# A nanobody against yeast YDL144C, substitution by substitution

The target is the uncharacterized protein YDL144C from Saccharomyces cerevisiae.

Target sequence: MSRILVIGAGGVGVITALSLWLKKESDVSLVVRSDYDRVLKHGYTIESCDYGRLEGWRPHHIYSSVEDAASAADNQGYNYIVVTTKNIIDGPVNSRVSNIIRPVLEKNKELHGPQLTTHILLVQNGIDIEKEIWAEFPREQYRYTVLSGIQLIGSTKIGSGHISQVGQDHLSCGAFDPQDAAAIQAANDFVRMYSNEGQNFVEFDPRVRYSRWKKLLYNAAINTSTALVGLDVPRCLEFGVNKKSTEIEVFHPAMREIIAIAASEGIIIEEEFITMFTEITRKKVFKPSMCVDCEKGQLMELEVILGNPIRIAKRNGVATPTLSILYNLLVLVQAKLKERKGLLKFDEKTATLVDE

Starting nanobody, numbered sequentially along the chain: QLQLVESGGGLVQAGGSLRLSCTASGSTEAMGWFRQGPGKEREFVAVISGSGGKTYYVDSVKGRFTISRDNAKNTLYLQMNSLKSEDTAVYYCAARGYGDWSFDYWGKGTRVTVSS

Folding the sequences together gives this model.
């Protein structure tokens, strides 16, 4: 019954589409950009700890762009838009979530007017990620809800059309507006459509804001630090002065600042989570996602992970000395990445940025 | 429209104590205290959960200030002990309504002056 468009065909997006497809309760479409021709011809090869090995797999529909998905002749309107892309709000304008989903929202409105409510599920890191949607799509012109997906999964695209999932899928899904009955119902419906008889863990999240601020302890302290220095978590901890300075002087202070900012927004996060998040990956030799993105030359989710909390802190009079240093150094790393990608140009003769 | 009214401000000597109150016109989720010192920006001080079971304090007041609430009276309190001159400020009560995004409701403030 539900028509679902999954946007983003990385490890997360493909497994999301697969889980929905396996449940047999949804019509599943996937936007597959660079891999479109390969997947059209051969399908995906998927090696999943949850779902086993699949060969030649495709969801019900694949498209090379969101525009193509929206303009398809048999499109009857999408009930859900699931966004699994990285949220790079300081990146190219066409990578903004509002611009990515606009063709679908416009087509849904054209097809159904006010009769179809579009459920926009953001499976992305950070806080205040829903605010762009509210700002860009006035409620008098569009019928939608905004849902939060916090996904913990070890899934990676390891080649064109080839997905490896080594970590069990855990999805927490809830409404950004806890007073929006339609959003709450849509989140519960998605949990049901995503659940595969204990092969994955999916749950309704009644406290989306709390969950996102809590996860931010790890993202804002550890993802950022590892990305800055290019080290996995165990190396960051072992290489510190007396094997202690990284956690005592960097991770813990950054996490305490996040707790203070969340508190200034009325969200109280228990200090015991500082220890929990410091220890959860101490013995796991891997690099968090921001570090991996940086090493691949990809732009980081810097603003939704650090920029947004710092702006809230300034508004609420909360000191952020540790986060501000991390942020300002990572702004330079992000500029370096942008320069390498041709998104920023420095004139070495004048020692200034090129304005255009 | 939720209304918040602070009271209990005044002049007190350093080392002294003062208790602030804030009465809300209806039920609230989290409530908190902010303050604005002379020539300074408003800053966060403390917050208490809707149930009253959880609290958070900024380091500068931890151990000296106690936030509490009486939900039967829709009233928030701030007990301020061992007051210092840097605690001189206008203290604002703030509340988050049920389902609100952030602190959307604010009182007009009550002045606390700590003399040395």
């Amino acid at each position: 019954m539900s028509r679902i468009l999954v946007i983003g065909a990385g490890g997360v997006g493909v497994i999301t589409a697969l889980s929905l497809w396996l449940k047999k309760e949804s019509d599943v479409s996937l936007v597959v950009r660079s891999d479109y021709d390969r997947v059209l011809k051969h399908g995906y090869t998927i090696e999943s700890c949850d779902y086993g090995r699949l060969e030649g797999w495709r969801p019900h529909h694949i498209y090379s762009s969101v525009e193509d998905a929206a303009s398809a002749a048999d499109n009857q309107g999408y009930n859900y838009i699931v966004v699994t892309t990285k949220n790079i709000i300081d990146g190219p304008v066409n990578s903004r979530v509002s611009n990515i989903i606009r063709p679908v929202l416009e087509k849904n409105k054209e097809l159904h007017g006010p009769q179809l409510t579009t459920h926009i599920l953001l499976v992305q890191n950070g806080i205040d990620i829903e605010k762009e949607i509210w700002a860009e799509f006035p409620r008098e012109q569009y019928r939608y809800t905004v849902l939060s997906g916090i996904q913990l999964i070890g899934s990676t695209k390891i080649g064109s059309g080839h997905i490896s999932q080594v970590g069990q899928d855990h999805l927490s899904c809830g409404a950004f507006d806890p007073q929006d009955a339609a959003a709450i119902q849509a989140a519960n419906d998605f949990v049901r459509m995503y659940s595969n008889e204990g092969q994955n863990f999916v749950e309704f999240d009644p406290r989306v804001r709390y969950s996102r601020w809590k996860k931010l302890l790890y993202n804002a302290a550890i993802n950022t630090s590892t990305a800055l220095v290019g080290l996995d978590v165990p190396r960051c901890l072992e290489f510190g002065v007396n094997k202690k300075s990284t956690e005592i002087e960097v991770f813990h202070p950054a996490m305490r600042e996040i707790i203070a900012i969340a508190a200034s927004e009325g969200i109280i996060i228990e200090e015991e989570f500082i220890t929990m998040f410091t220890e959860i990956t101490r013995k796991k030799v891997f690099k968090p996602s921001m570090c991996v993105d940086c090493e691949k030359g990809q732009l980081m989710e810097l603003e939704v992970i650090l920029g947004n909390p710092i702006r809230i802190a300034k508004r609420n009079g909360v000191a952020t000395p540790t986060l501000s240093i991390l942020y300002n150094l990572l702004v330079l790393v992000q500029a370096k990445l942008k320069e390498r990608k041709g998104l920023l140009k420095f004139d070495e003769k004048t020692a200034t940025l090129v304005d255009e | 429209q939720l209304q918040l009214v602070e009271s209990g401000g005044g002049l007190v000597q350093a080392g002294g104590s003062l208790r602030l109150s804030c009465t809300a016109s209806g039920s609230t989720e989290a409530m908190g205290w902010f303050r604005q010192g002379p020539g300074k920006e408003r800053e966060f001080v403390a917050v208490i959960s809707g149930s009253g079971g959880k609290t958070y304090y900024v380091d500068s007041v931890k151990g000296r200030f106690t936030i509490s609430r009486d939900n039967a009276k829709n009233t928030l309190y701030l007990q301020m002990n061992s007051l210092k001159s840097e605690d001189t400020a206008v203290y604002y009560c703030a509340a988050r309504g049920y389902g609100d995004w952030s602190f959307d409701y604010w009182g007009k403030g009550t002045r606390v002056t700590v003399s040395s």

All structures and binding effects described here come from computation, not measurement.

## The binder's long loop and its base

The first variant combines A95->R, G99->E and D100->G in the binder. A95, at the base of the long CDR3 loop, and D100 have no stable target contacts, while G99 grazes target D177, P178 and Q179. The predicted interaction suffers greatly. The variant cannot be placed on the target with confidence, so its contacts offer no explanation. The starting design remains the parent sequence, the best so far and the basis for the next variant.

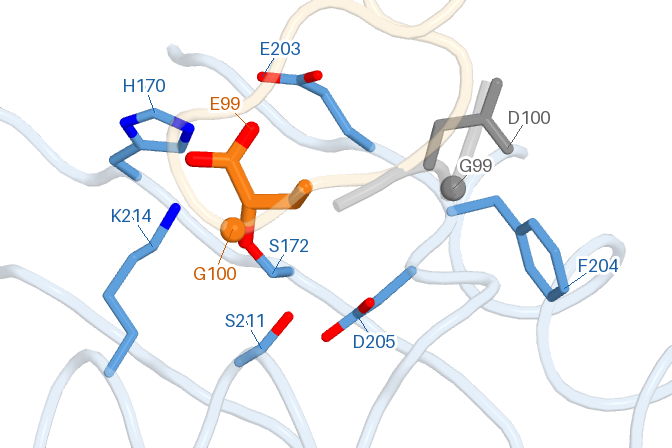
G99->E and D100->G, with the old binder overlaid on the new pose, showing old side chains in gray, new ones in orange, and target residues including E203, F204 and D205 in blue. Here and below, any dashes link polar atoms that lie close in one sampled model; the text follows the consensus of the predictions, so the two can differ.

The next variant makes only G99->E and D100->G, at the same lightly engaged positions. The target is predicted to be bound about as well as by the parent sequence, and the pair is not kept. E99 grazes the same residues as glycine, G100 brushes target R209, and binder Y98 stops resting against target Q179. The comparison singles out A95->R as the damaging addition, perhaps because arginine is too large for the loop's base.

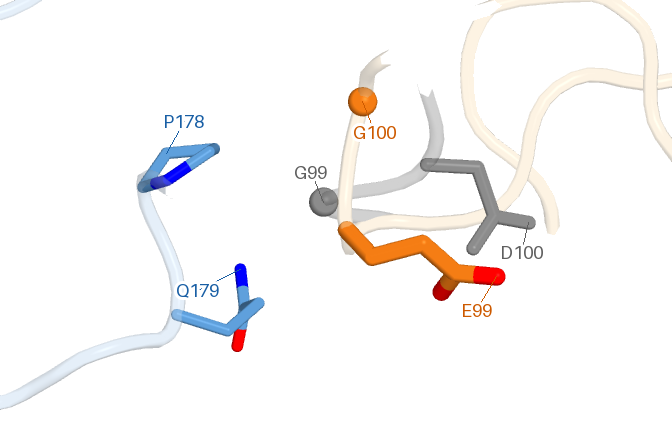
G99->E and D100->G beside target P178 and Q179.

Y98->W now joins G99->E and D100->G. Binder Y98 lies against target Q179 and hydrogen-bonds to it through its backbone. The modelled association seems to deteriorate slightly, so the parent sequence stays. W98 keeps the packing but loses the bond, E99 skims target P178, and the G100 backbone bonds to target R209. Tryptophan may fit a little less well in this version of the loop.

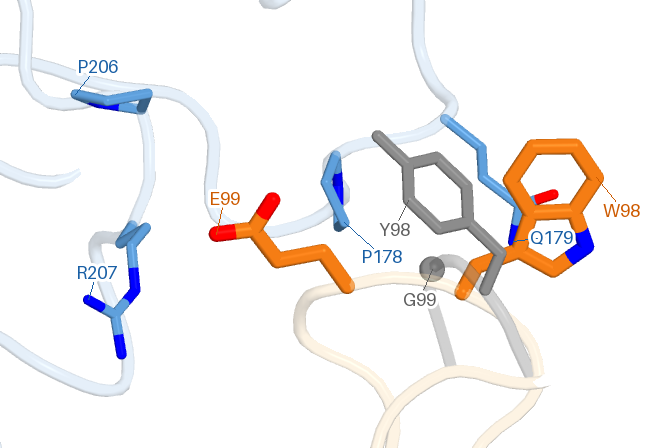
G99->E and Y98->W with target P178, Q179, P206 and R207.

## The patch around target W134 and R209

Another variant carries I48->L, Y56->F and W101->A. Binder I48 brushes target I268, and Y56 covers target I259, A260 and A263 on a helix. W101 lies against target W134, F176, D177 and R209, with a backbone hydrogen bond to R209. The predicted interaction is essentially unaffected, and nothing is carried forward.

L48 makes no lasting contact, F56 covers the same helix residues, and A101 touches only target R209. Elsewhere, binder S49 meets target I268, binder R96 bonds to the backbone of target E265, and the G99 backbone bonds to target R209. These gains may offset the missing tryptophan ring.

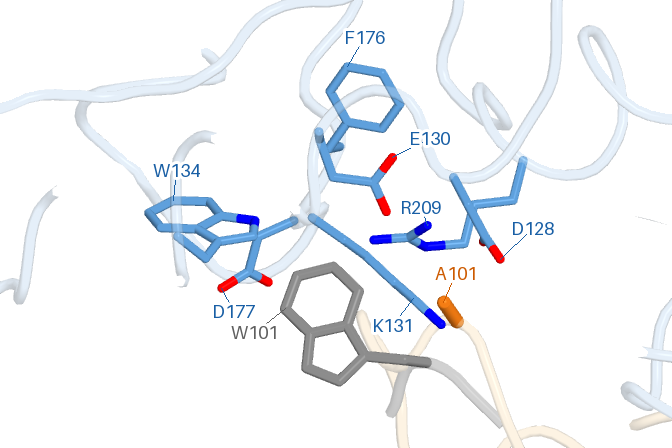
W101->A with target residues including W134, F176, D177 and R209.

Next come A30->S, G99->E, D100->G and W101->Y. Binder A30 rests on target G266, positions 99 and 100 contribute little contact, and W101 covers the patch around target W134. Following these substitutions, the target is expected to be bound better, and this variant becomes the parent sequence.

S30 adds a hydrogen bond to the backbone of target G266. Y101 packs against target E130, W134, F176 and R209, keeps the backbone bond to R209, and adds hydrogen bonds to E130 and the F176 backbone. E99 and G100 make only glancing contact. Since that pair was neutral earlier, the two new hydroxyl groups plausibly help, though neither is tested alone here.

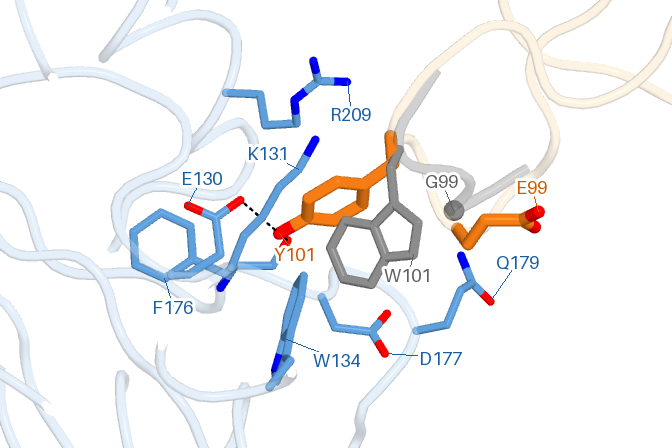
W101->Y and G99->E with target residues including E130, W134, F176, Q179 and R209.

The following variant makes S49->D, E99->A and Y101->R. Binder S49 skims target I268, E99 skims target D177 and Q179, and Y101 holds the network just described. The computed association seems to hold, and the parent sequence is retained. D49 remains marginal, while A99 settles against target Q179. R101 loses target E130 and F176 but keeps W134 and R209, including the backbone bond. Arginine's long side chain may replace part of the ring's packing.

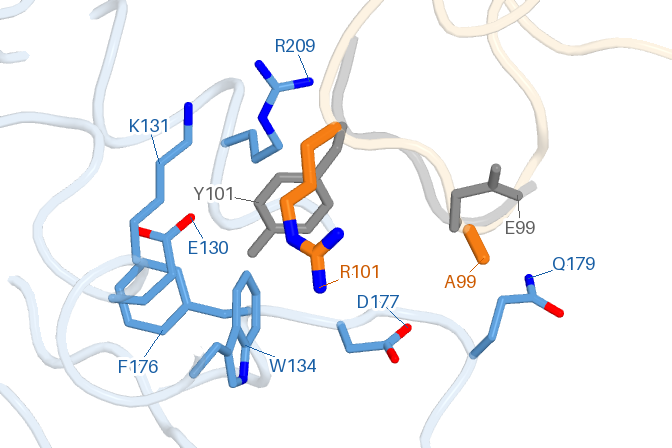
Y101->R and E99->A with target residues including E130, W134, Q179 and R209.

E99->S alone shortens a side chain that only brushes target D177 and Q179. The predicted interaction is about the same, and the substitution is not adopted. S99 hydrogen-bonds to D177 and packs against Q179, while binder Y101 loses its bond to the target F176 backbone. The gain and loss may cancel.

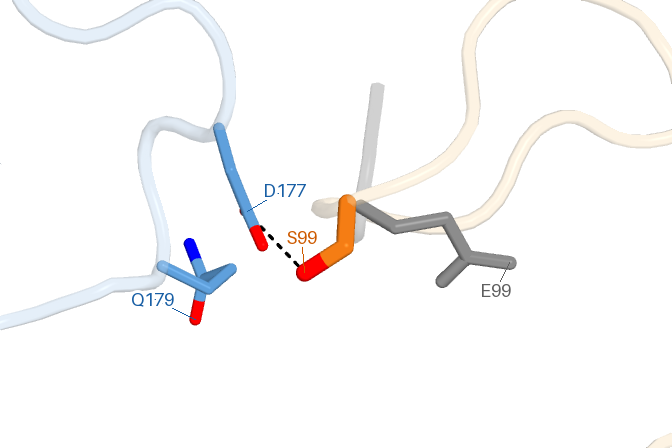
E99->S beside target D177 and Q179.

Y101->I replaces the tyrosine that bonds to target E130, F176 and R209. The target is predicted to be bound worse than by the parent sequence, so tyrosine stays. I101 still touches target W134 and R209 but makes no hydrogen bonds. The likely cost is losing these polar links without the compensating contacts seen in the A101 variant.

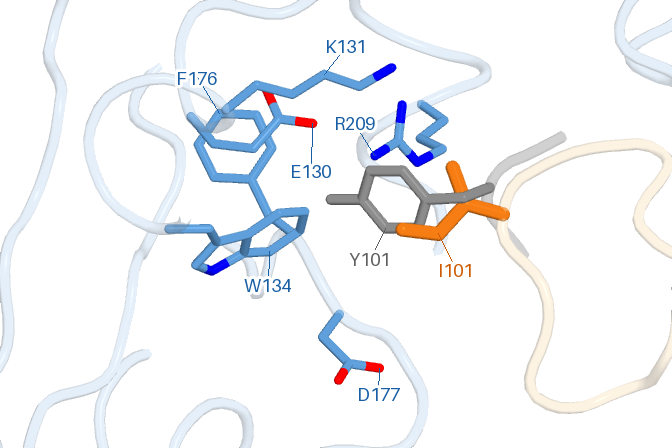
Y101->I with target residues including E130, W134, F176 and R209.

Y98->W, E99->S and Y101->R are now combined. Binder Y98 leans on target Q179, E99 grazes target D177 and Q179, and Y101 spans the patch from target E130 to R209. The modelled association seems to improve slightly, making this the parent sequence.

The backbone of W98 bonds to target Q179, and S99 lightly touches target F176 through Q179. R101 rests on target W134 and keeps the backbone bond to R209. These contacts do not readily explain the gain. Each substitution has appeared before without benefit, which suggests that the loop positions act together.

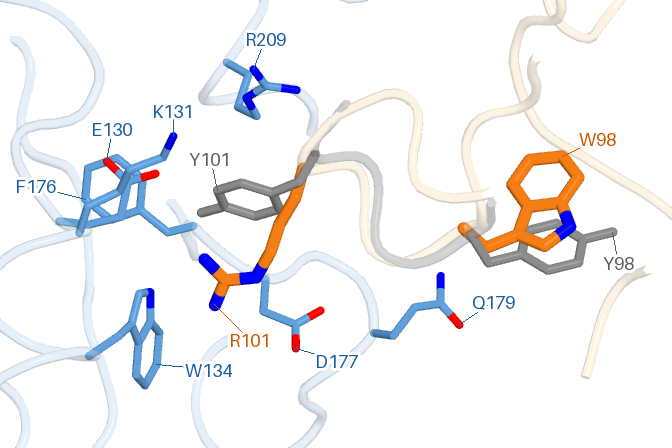
Y101->R and Y98->W with target residues including E130, W134, Q179 and R209.

## The binder's shorter loops and the rim of the interface

The next variant has G50->D, W98->Y and S99->T. Binder G50 has no regular target partner, W98 bonds to target Q179, and S99 skims that same target loop. The predicted interaction is largely unaffected, and the parent sequence stands. D50 finds no partner, Y98 both bonds to and packs against Q179, and T99 stays peripheral. This edge of the interface appears tolerant.

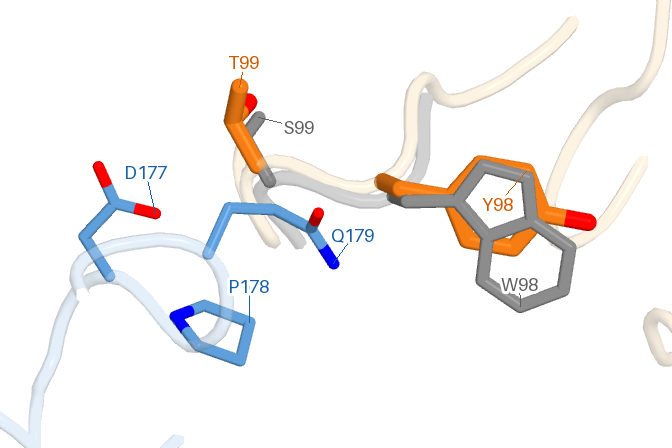
W98->Y and S99->T beside target D177, P178 and Q179.

G50->S alone adds a small side chain at that noncontacting position. The target is expected to be bound slightly better, and S50 enters the parent sequence.

Serine makes no stable target contact either, so the effect is presumably indirect, perhaps through loop shape. Binder S99 gains a hydrogen bond to target D177, and R101 packs against target R209 despite their shared positive charge. Backbone bonds from binder W98 to target Q179 and from binder G100 to target R209 disappear.

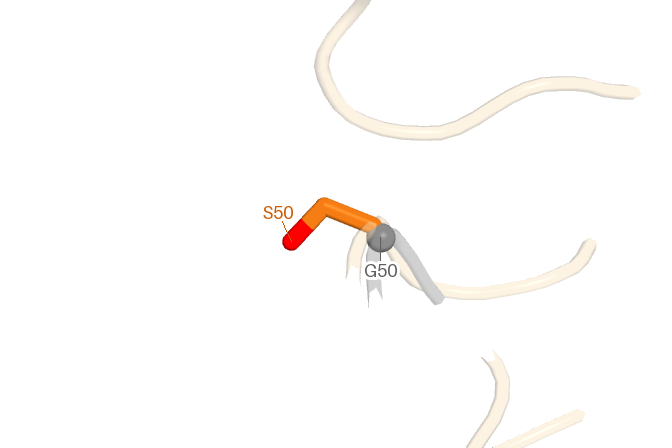
G50->S, with no target residue near enough to be drawn.

S50->D, A95->T and W98->Y follow. Of the old residues, only W98 consistently touches the target, at Q179. The computed association seems to deteriorate, and the variant is dropped. D50 and T95 make no lasting contacts, Y98 adds a backbone bond to Q179, and binder R96 and S99 lose their packing on target G266 and bond to target D177, respectively. Since D50 and Y98 were tolerated earlier, suspicion falls on T95, another enlargement at the long loop's base.

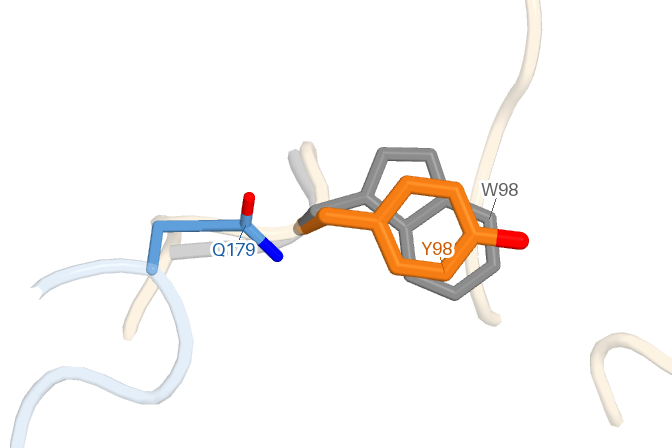
W98->Y beside target Q179.

S30->Q lengthens the residue that sits against target G266 and hydrogen-bonds to its backbone. The predicted interaction suffers greatly, so serine remains. Q30 still touches G266 but loses the bond, and binder R96 and S99 lose the same contacts as in the previous variant. New contacts, including a salt bridge from binder K62 to target E271, do not compensate. Glutamine is probably too long for such a close approach to the target backbone.

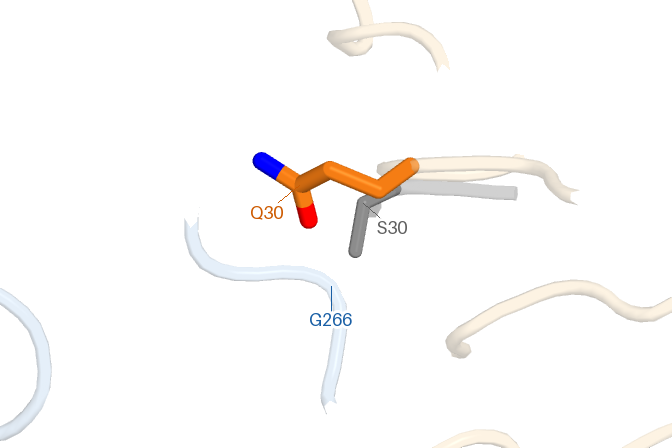
S30->Q beside target G266.

Another variant combines S50->D, S99->G and G100->S. Binder S50 has no stable partner, S99 engages target D177 and Q179, and G100 brushes target R209. The target is predicted to be bound about as well as by the parent sequence, which is kept. All three new residues make only glancing contact. Binder R96 gains a bond to the target E265 backbone and binder K54 packs against target E270, possibly balancing the lost S99 bond.

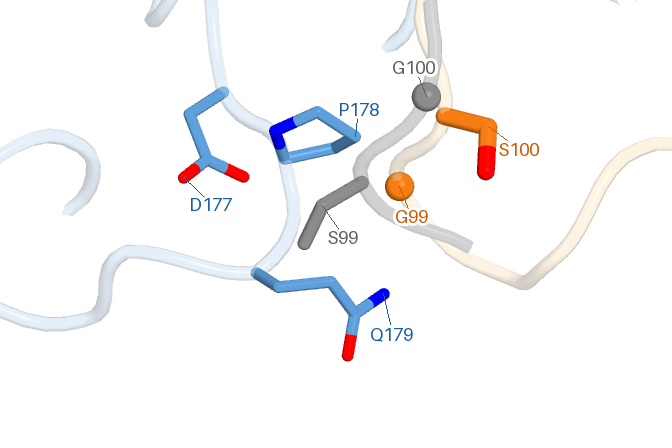
S99->G and G100->S with target D177, P178 and Q179.

## The interface as a whole

The best design carries A30->S, G50->S, Y98->W, G99->S, D100->G and W101->R. It is predicted to bind far better than the starting nanobody, with a confidently modelled interface.

Final sequence: QLQLVESGGGLVQAGGSLRLSCTASGSTESMGWFRQGPGKEREFVAVISSSGGKTYYVDSVKGRFTISRDNAKNTLYLQMNSLKSEDTAVYYCAARGWSGRSFDYWGKGTRVTVSS

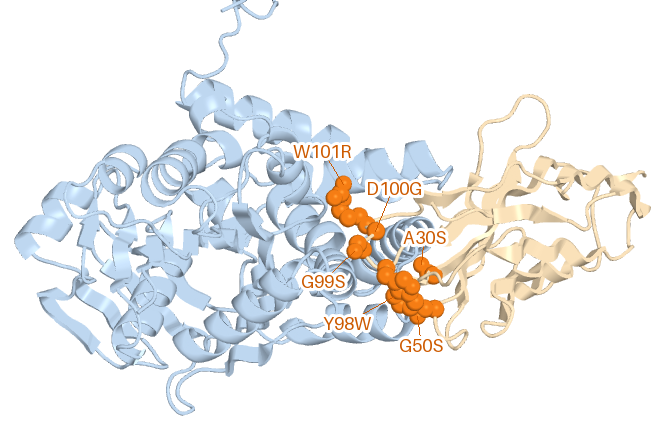
The final complex, with the target in pale blue, the binder in pale orange, and side chains that differ from the start as orange spheres.

The predictions favor a binder that presents a hydrophobic face to target I259 through I268 and N316 through V318. Binder F34, F44, V47, Y56 and F103 supply it, supported by a backbone bond from F44 to target N316 and a salt bridge from binder K54 to target E270. Of these positions only 56 is varied, and phenylalanine preserves its packing.

At binder position 30, the predictions favor a small hydrogen-bonding side chain facing target G266, and at 50 they slightly prefer serine to glycine. Position 101 does best with tyrosine or arginine, which combine packing with polar contact. In the final model, R101 forms a salt bridge with target E130, although it lies near the positive K131 and R209. Binder position 98 accepts tyrosine or tryptophan depending on its neighbors, while 99 and 100 are permissive. The substitutions to avoid are glutamine at 30, isoleucine at 101, and arginine, or probably even threonine, in place of the small A95.